Designing a minibinder for a phage tail fiber assembly protein

A single phenylalanine, set in a loop, is the only aromatic residue at our site on a Pseudomonas phage tail fiber assembly protein. The rest of the site mixes leucine-rich helix and loop surfaces with aspartates and arginines. Every structure and binding outcome here is computed, and none is measured.

The target sequence is MSWAIRLDGAGCRSIDSPEDVIKGFERYIATADGPPPEPVALPPTEEQAKASADLKRDELLAVAALRIAPLQDAIDLDLALHDDIERLNRWKQYRIAVNRVSSAPGYPLNITWPVAPD

The starting binder, 75 residues in two helices, is SMLERLQRLYNMVAAEVRKLERRIAGYENVLRTEEPSPEIRETINTMIESTREEIEWLEELLARVERKMERVRAQ

In silico complex, binder last:
Amino acid sequence: MSWAIRLDGAGCRSIDSPEDVIKGFERYIATADGPPPEPVALPPTEEQAKASADLKRDELLAVAALRIAPLQDAIDLDLALHDDIERLNRWKQYRIAVNRVSSAPGYPLNITWPVAPD
Amino acid sequence: SMLERLQRLYNMVAAEVRKLERRIAGYENVLRTEEPSPEIRETINTMIESTREEIEWLEELLARVERKMERVRAQ
């Protein structure tokens, strides 16, 4: 489940994707089930950080798949414009980068998430 | 069949549009209920506009798919 947690501690809201998070106002957290725990003063344990990062990575991969599949289908069905082909390539590069996040140094405590194409 | 493939493509893109519409509704709800600072309000408005641009792009794709389905049905 995907959540946007207020940085000021005022609460959280359910979201569909990590991309929904309002920068400077919220941060992303993922849970296996149920709502996120109440904010704590201490940083998360490595185990908590890994669980959240793994779920975020899985959600970003799912987003990429949902954006890639229709572009690939449009090409296959002879509906694609040049812009669709370039967008497809950018989403494929993004998917590769997201897939590699779990192998990068600093995972899961220090993560540089790839930026989705737009 | 061609028509079945076009219908699946239509449904996938339409579902993504609905997801992006929910994203905008979430941003609008934050603006209405949380009274964010002027800086955060500007960030939210930028995110709304970017999301609307994506919806427009996807709706143009839907229109192309729909036109092709109409041509295929006329054959």

Each design applies substitutions to the template, meaning the best binder so far, and is compared with it. We begin with the starting binder as the template.

1. What does Arg22 to Trp do to binding? It is predicted to impair it. Arg22, on the first helix, forms a salt bridge with target Asp16, which a neutral indole cannot replace. The model cannot place this design reliably, so that explanation is an inference, and we keep the template.

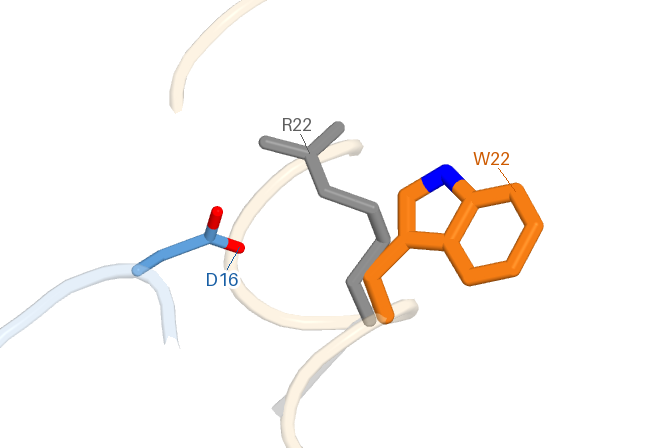
Arg22 to Trp near target Asp16, overlaid on the template's pose, with the old side chain gray, the new one orange and target residues blue. Each close-up shows one of several predicted models, with close polar atoms joined by dashes; only those that persist from model to model count as bonds in the text.

2. Consider Arg64 to Tyr. Does it raise, lower or preserve binding? It lowers predicted binding sharply. From the second helix, Arg64 hydrogen-bonds to the backbone of target Leu79, rests against Leu81 and pairs with Asp84. A rigid, uncharged ring probably cannot do all three jobs, and no dependable complex emerges.

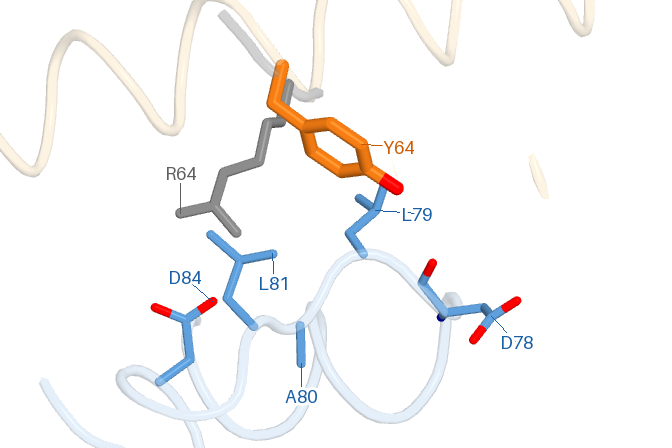
Arg64 to Tyr, overlaid near target Leu79, Leu81 and Asp84.

3. Do Leu9 to Gln and Trp57 to Ile leave binding intact? No, the prediction is far worse. Leu9 covers target Pro70 and Asp73, while Trp57 lies against target Leu71 and Arg87. The pose becomes uncertain. One substitution adds polarity and the other removes a broad ring, so either could spoil the packing.

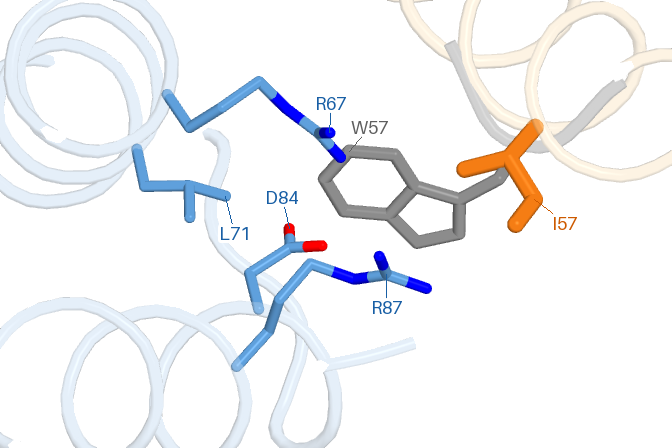
Trp57 to Ile, overlaid near target Leu71, Asp84 and Arg87.

4. Which way does binding move with Arg64 to Glu? Downward, in the prediction, again without a trustworthy pose. A carboxylate cannot donate the backbone hydrogen bond and should repel target Asp84. Yet the loss is smaller than with tyrosine, an order the contacts do not explain.

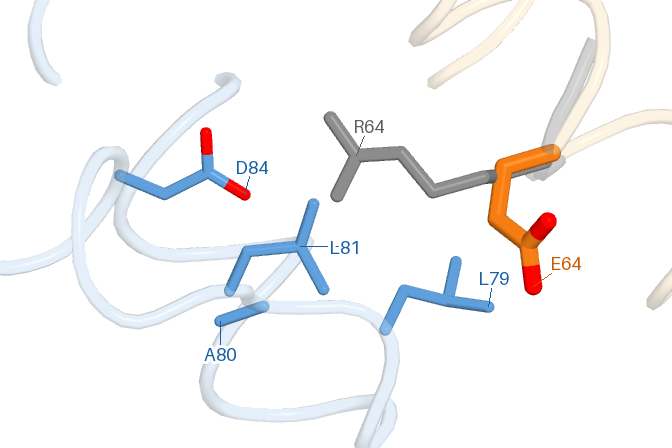
Arg64 to Glu, overlaid near target Leu79, Leu81 and Asp84.

5. Is binding tighter or looser after Arg23 to Lys? Looser, by prediction. Arg23, on the first helix, forms salt bridges with target Glu19 and Asp20. Lysine keeps the charge, but its placement is unresolved. Perhaps engaging both acids takes arginine's longer reach and forked tip.

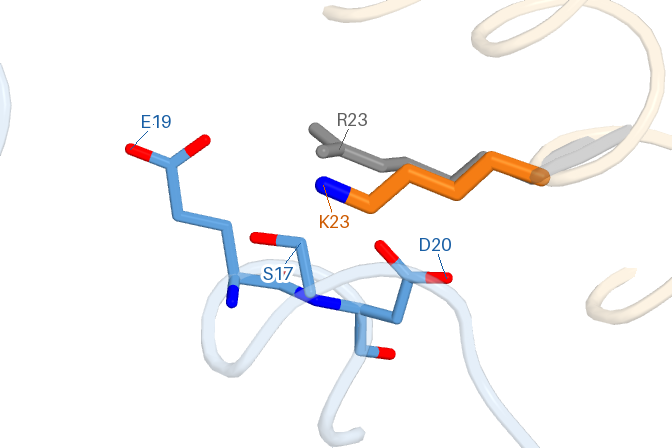
Arg23 to Lys, overlaid near target Glu19 and Asp20.

6. Is the effect of Arg5 to Pro on affinity positive, negative or null? The predicted effect is about null. Proline touches target Leu77 as arginine does, although binder Leu6 loses its own contact there. Proline usually disrupts helices, but may be tolerated this near the chain's start. With no gain, the template stands.

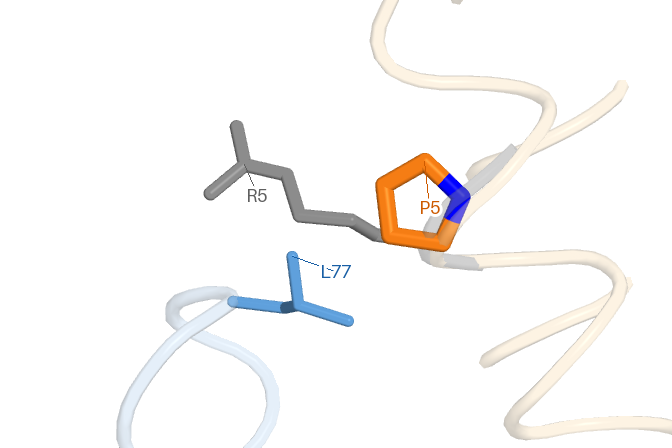
Arg5 to Pro beside target Leu77.

7. What do Tyr27 to Asn and Arg64 to Gln do to binding? They are predicted to impair it severely, leaving the pose in doubt. Tyr27, on the first helix, hydrogen-bonds to the backbone of target Asp20 and lies against that residue and Ile22. Asparagine is probably too short for this, and glutamine cannot keep the salt bridge of Arg64. We cannot apportion the loss.

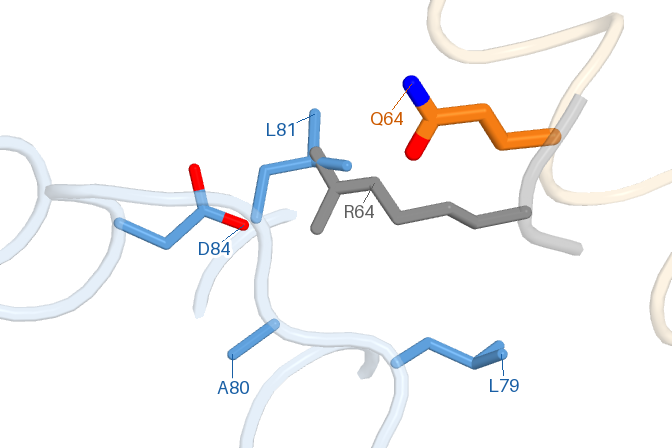
Arg64 to Gln near target Leu79, Leu81 and Asp84.

8. Consider Glu16 to Asp with Ile44 to Val. Does binding rise, fall or hold? It is predicted to fall. Glu16 meets target Arg67, and Ile44, on the second helix, meets target Ile22. Each substitution removes one carbon and might leave a gap, though no reliable structure shows which matters.

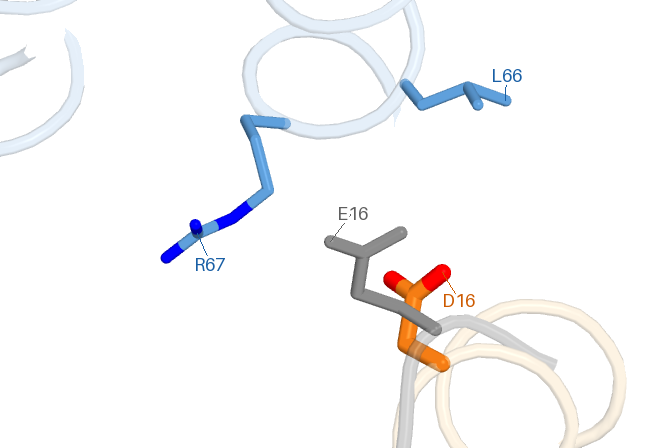
Glu16 to Asp, overlaid near target Leu66 and Arg67.

9. Does binding survive Met12 to Gln and Tyr27 to Phe intact? No, predicted binding weakens and the pose is unsettled. Met12 gives target Ala69 and Pro70 a nonpolar cover, which glutamine would make polar. Phenylalanine keeps the ring of Tyr27 but lacks its hydrogen-bonding hydroxyl. Either change could be responsible.

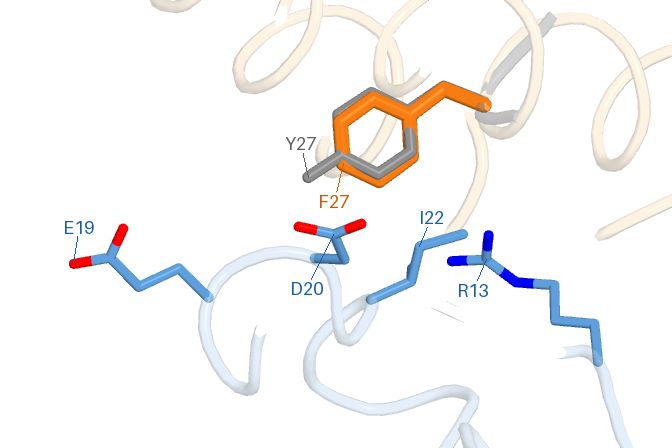
Tyr27 to Phe, overlaid near target Asp20 and Ile22.

10. In which direction do Tyr27 to Met and Val30 to Glu shift binding? Downward, the model predicts, without settling on a pose. Val30 nestles among target Arg13, Ile22 and Phe25. Glutamate might pair with that arginine, but would bring charge against two hydrophobic residues. Methionine, meanwhile, gives up both the ring and the hydroxyl of Tyr27.

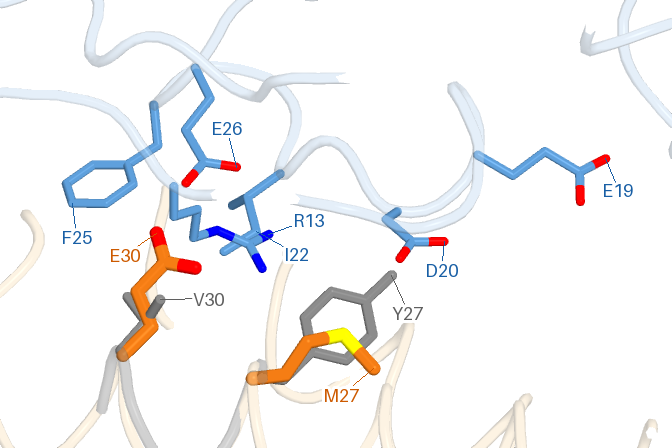
Val30 to Glu and Tyr27 to Met, overlaid near target Arg13, Asp20, Ile22 and Phe25.

11. Do Arg23 to Lys and Met47 to Phe make binding tighter or looser? Looser, in the prediction, with no secure placement. Met47 leans on target Ile22, where a stiff ring may fit less easily. But the lysine is unfavorable on its own, so we learn little about the phenylalanine.

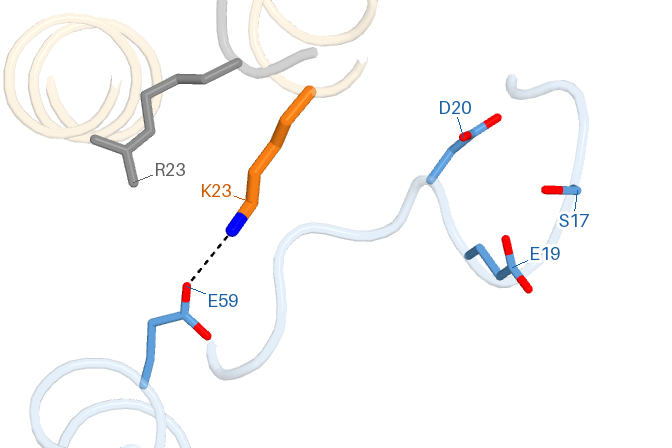
Arg23 to Lys near target Ser17, Glu19 and Asp20.

12. Is the effect of Val13 to Ile with Ile40 to Thr positive, negative or null? Negative for predicted affinity. Val13 touches target Pro70, and Ile40 covers target Gly24 and Phe25. The first substitution might crowd its site, while the second offers the phenylalanine a smaller, more polar partner. The uncertain pose leaves both possibilities open.

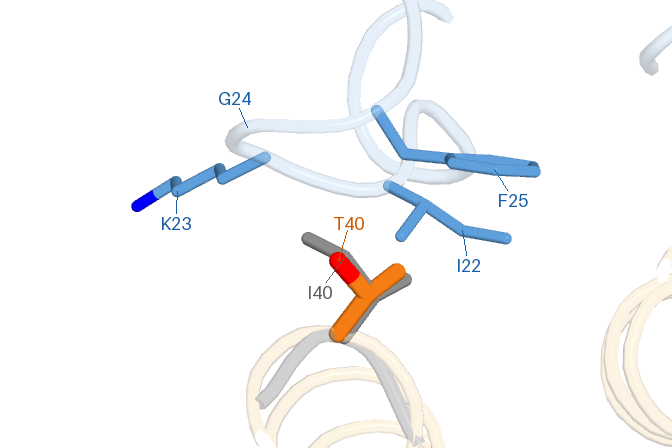
Ile40 to Thr, overlaid near target Gly24 and Phe25.

13. How does binding fare with Pro36 to Trp and Arg64 to Phe? It is predicted to suffer badly, and no convincing complex forms. Pro36, in the loop between the helices, only grazes target Phe25. Phenylalanine at 64 can make neither of arginine's polar bonds and, judging from tyrosine there, could account for the loss alone.

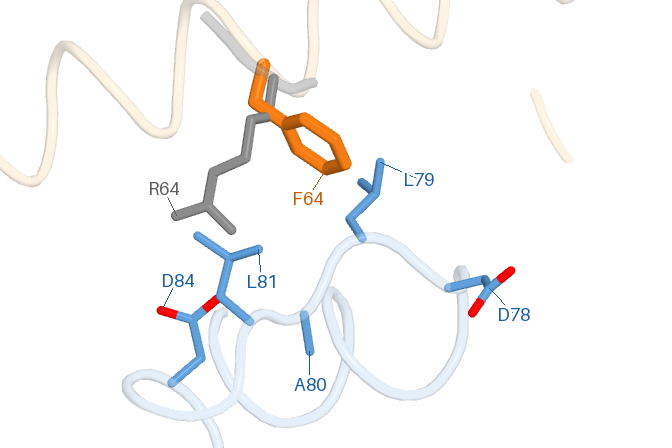
Arg64 to Phe, overlaid near target Leu79, Leu81 and Asp84.

14. Consider Glu34 to Leu with Ser50 to Asn. Do they raise, lower or preserve binding? They lower it greatly in the prediction. Glu34, at the end of the first helix, forms a salt bridge with target Arg6, while Ser50 just brushes target Asp118. The lost charge pair is a plausible cause, but the pose is unreliable and neither substitution is tested alone.

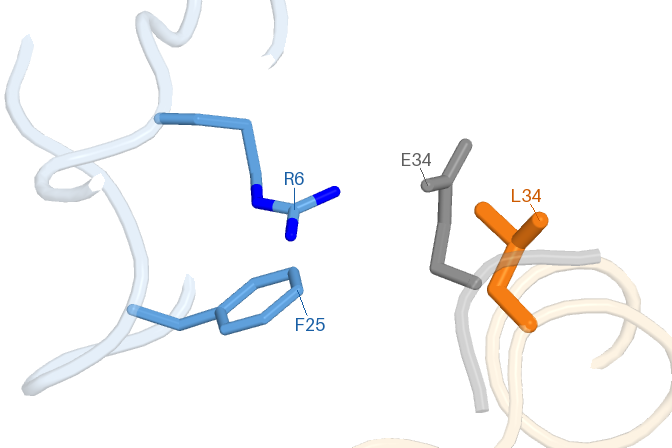
Glu34 to Leu, overlaid near target Arg6 and Phe25.

15. Do Tyr27 to Trp and Val30 to Ala leave binding intact? No, they are predicted to impair it, and the placement is doubtful. Tryptophan puts its hydrogen-bond donor in a different spot from tyrosine's and may miss the backbone of target Asp20. Alanine would cover less of target Ile22 and Phe25.

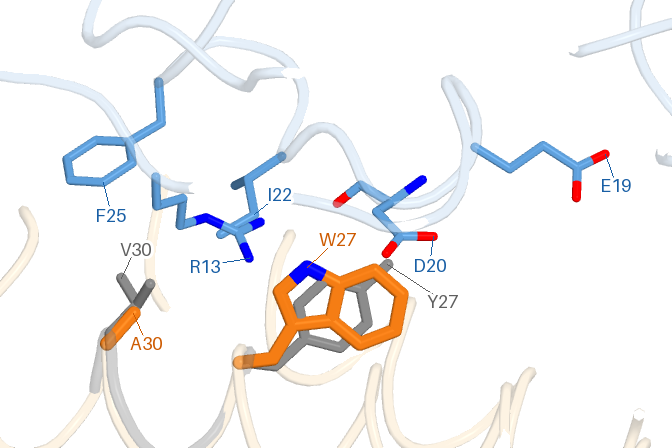
Tyr27 to Trp and Val30 to Ala, overlaid near target Arg13, Asp20, Ile22 and Phe25.

16. Which way does binding move with Trp57 to Tyr and Leu58 to Trp? Strongly upward, by prediction. Tyr57 keeps the contacts with target Leu71 and Arg87 and adds a hydrogen bond to Asp84. Leu58 has no steady partner, whereas Trp58 reaches target Pro70 and Leu71, a nonpolar surface suited to a broad ring. Binder Leu9 also gains a contact with target Leu77. The substitutions share the credit, and both enter the new template.

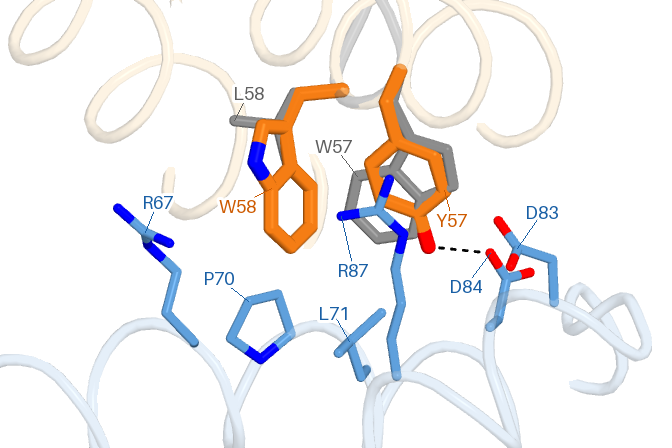
Trp57 to Tyr and Leu58 to Trp near target Pro70, Leu71, Asp84 and Arg87.

17. Is binding tighter or looser after Glu16 to Arg? Neither, really, according to the model. In this template Glu16 forms a salt bridge with target Arg67. Arginine still lies against that residue, though it now brings like charges together. Contact may matter more than charge here, and we keep the glutamate.

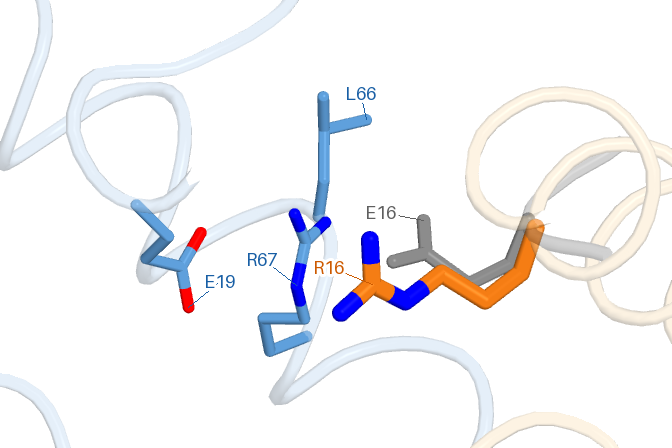
Glu16 to Arg near target Glu19, Leu66 and Arg67.

18. Is the effect of Glu54 to Gln on affinity positive, negative or null? The predicted effect is positive. On the second helix, Glu54 forms a salt bridge with target Arg87; glutamine gives this up and settles against target Asp118. A neutral amide may be more comfortable than a carboxylate near that acid. This design becomes the template.

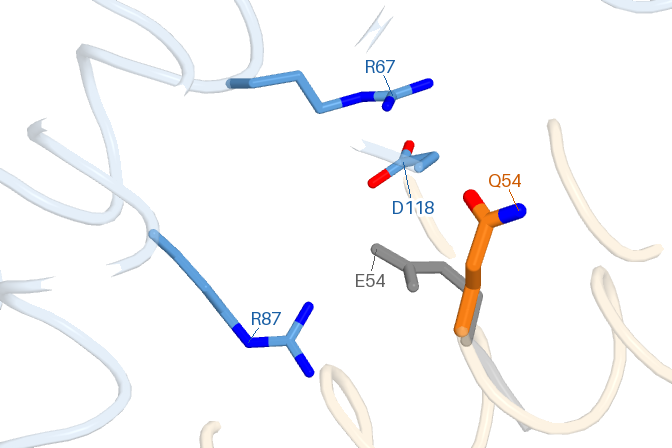
Glu54 to Gln near target Arg67, Arg87 and Asp118.

The best design overall carries Glu54 to Gln, Trp57 to Tyr and Leu58 to Trp. It has a confidently modelled interface and is predicted to bind far better than the starting binder.

Its sequence is SMLERLQRLYNMVAAEVRKLERRIAGYENVLRTEEPSPEIRETINTMIESTREQIEYWEELLARVERKMERVRAQ

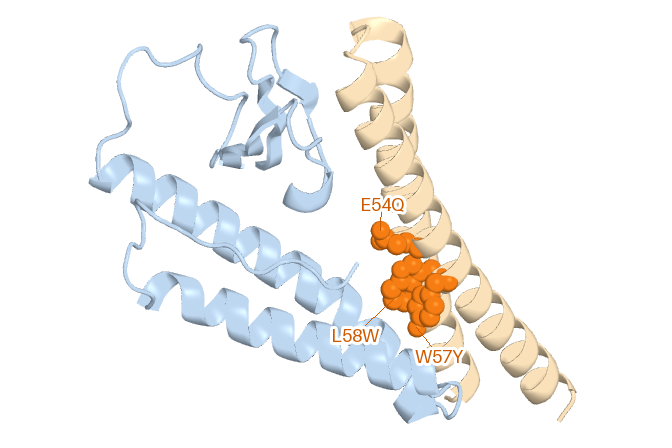
The final complex, with the target pale blue, the binder pale orange and the changed side chains as orange spheres.

What, then, does this target want? The predictions favor aromatic residues together at binder positions 57 and 58, with tyrosine reaching target Asp84 and tryptophan covering target Pro70 and Leu71. They favor neutral glutamine over glutamate at 54. They also favor arginine at binder positions 22, 23 and 64, each facing target acids, with Arg64 bonding to the loop backbone as well.

On the weaker evidence of paired substitutions, they favor keeping Tyr27 for its ring and hydroxyl, and Glu34 opposite target Arg6. The same goes for nonpolar side chains at binder positions 9, 12 and 13 along the helix bearing target Pro70, and at 30, 40, 44 and 47 around target Ile22 and Phe25. Binder positions 5 and 16 each tolerate a drastic change, though not every paired change involving 16 is harmless.

The predictions argue against aromatic or acidic residues at 64, tryptophan at 22 and even lysine at 23, and they suggest caution about shrinking the hydrophobic contacts or making them polar.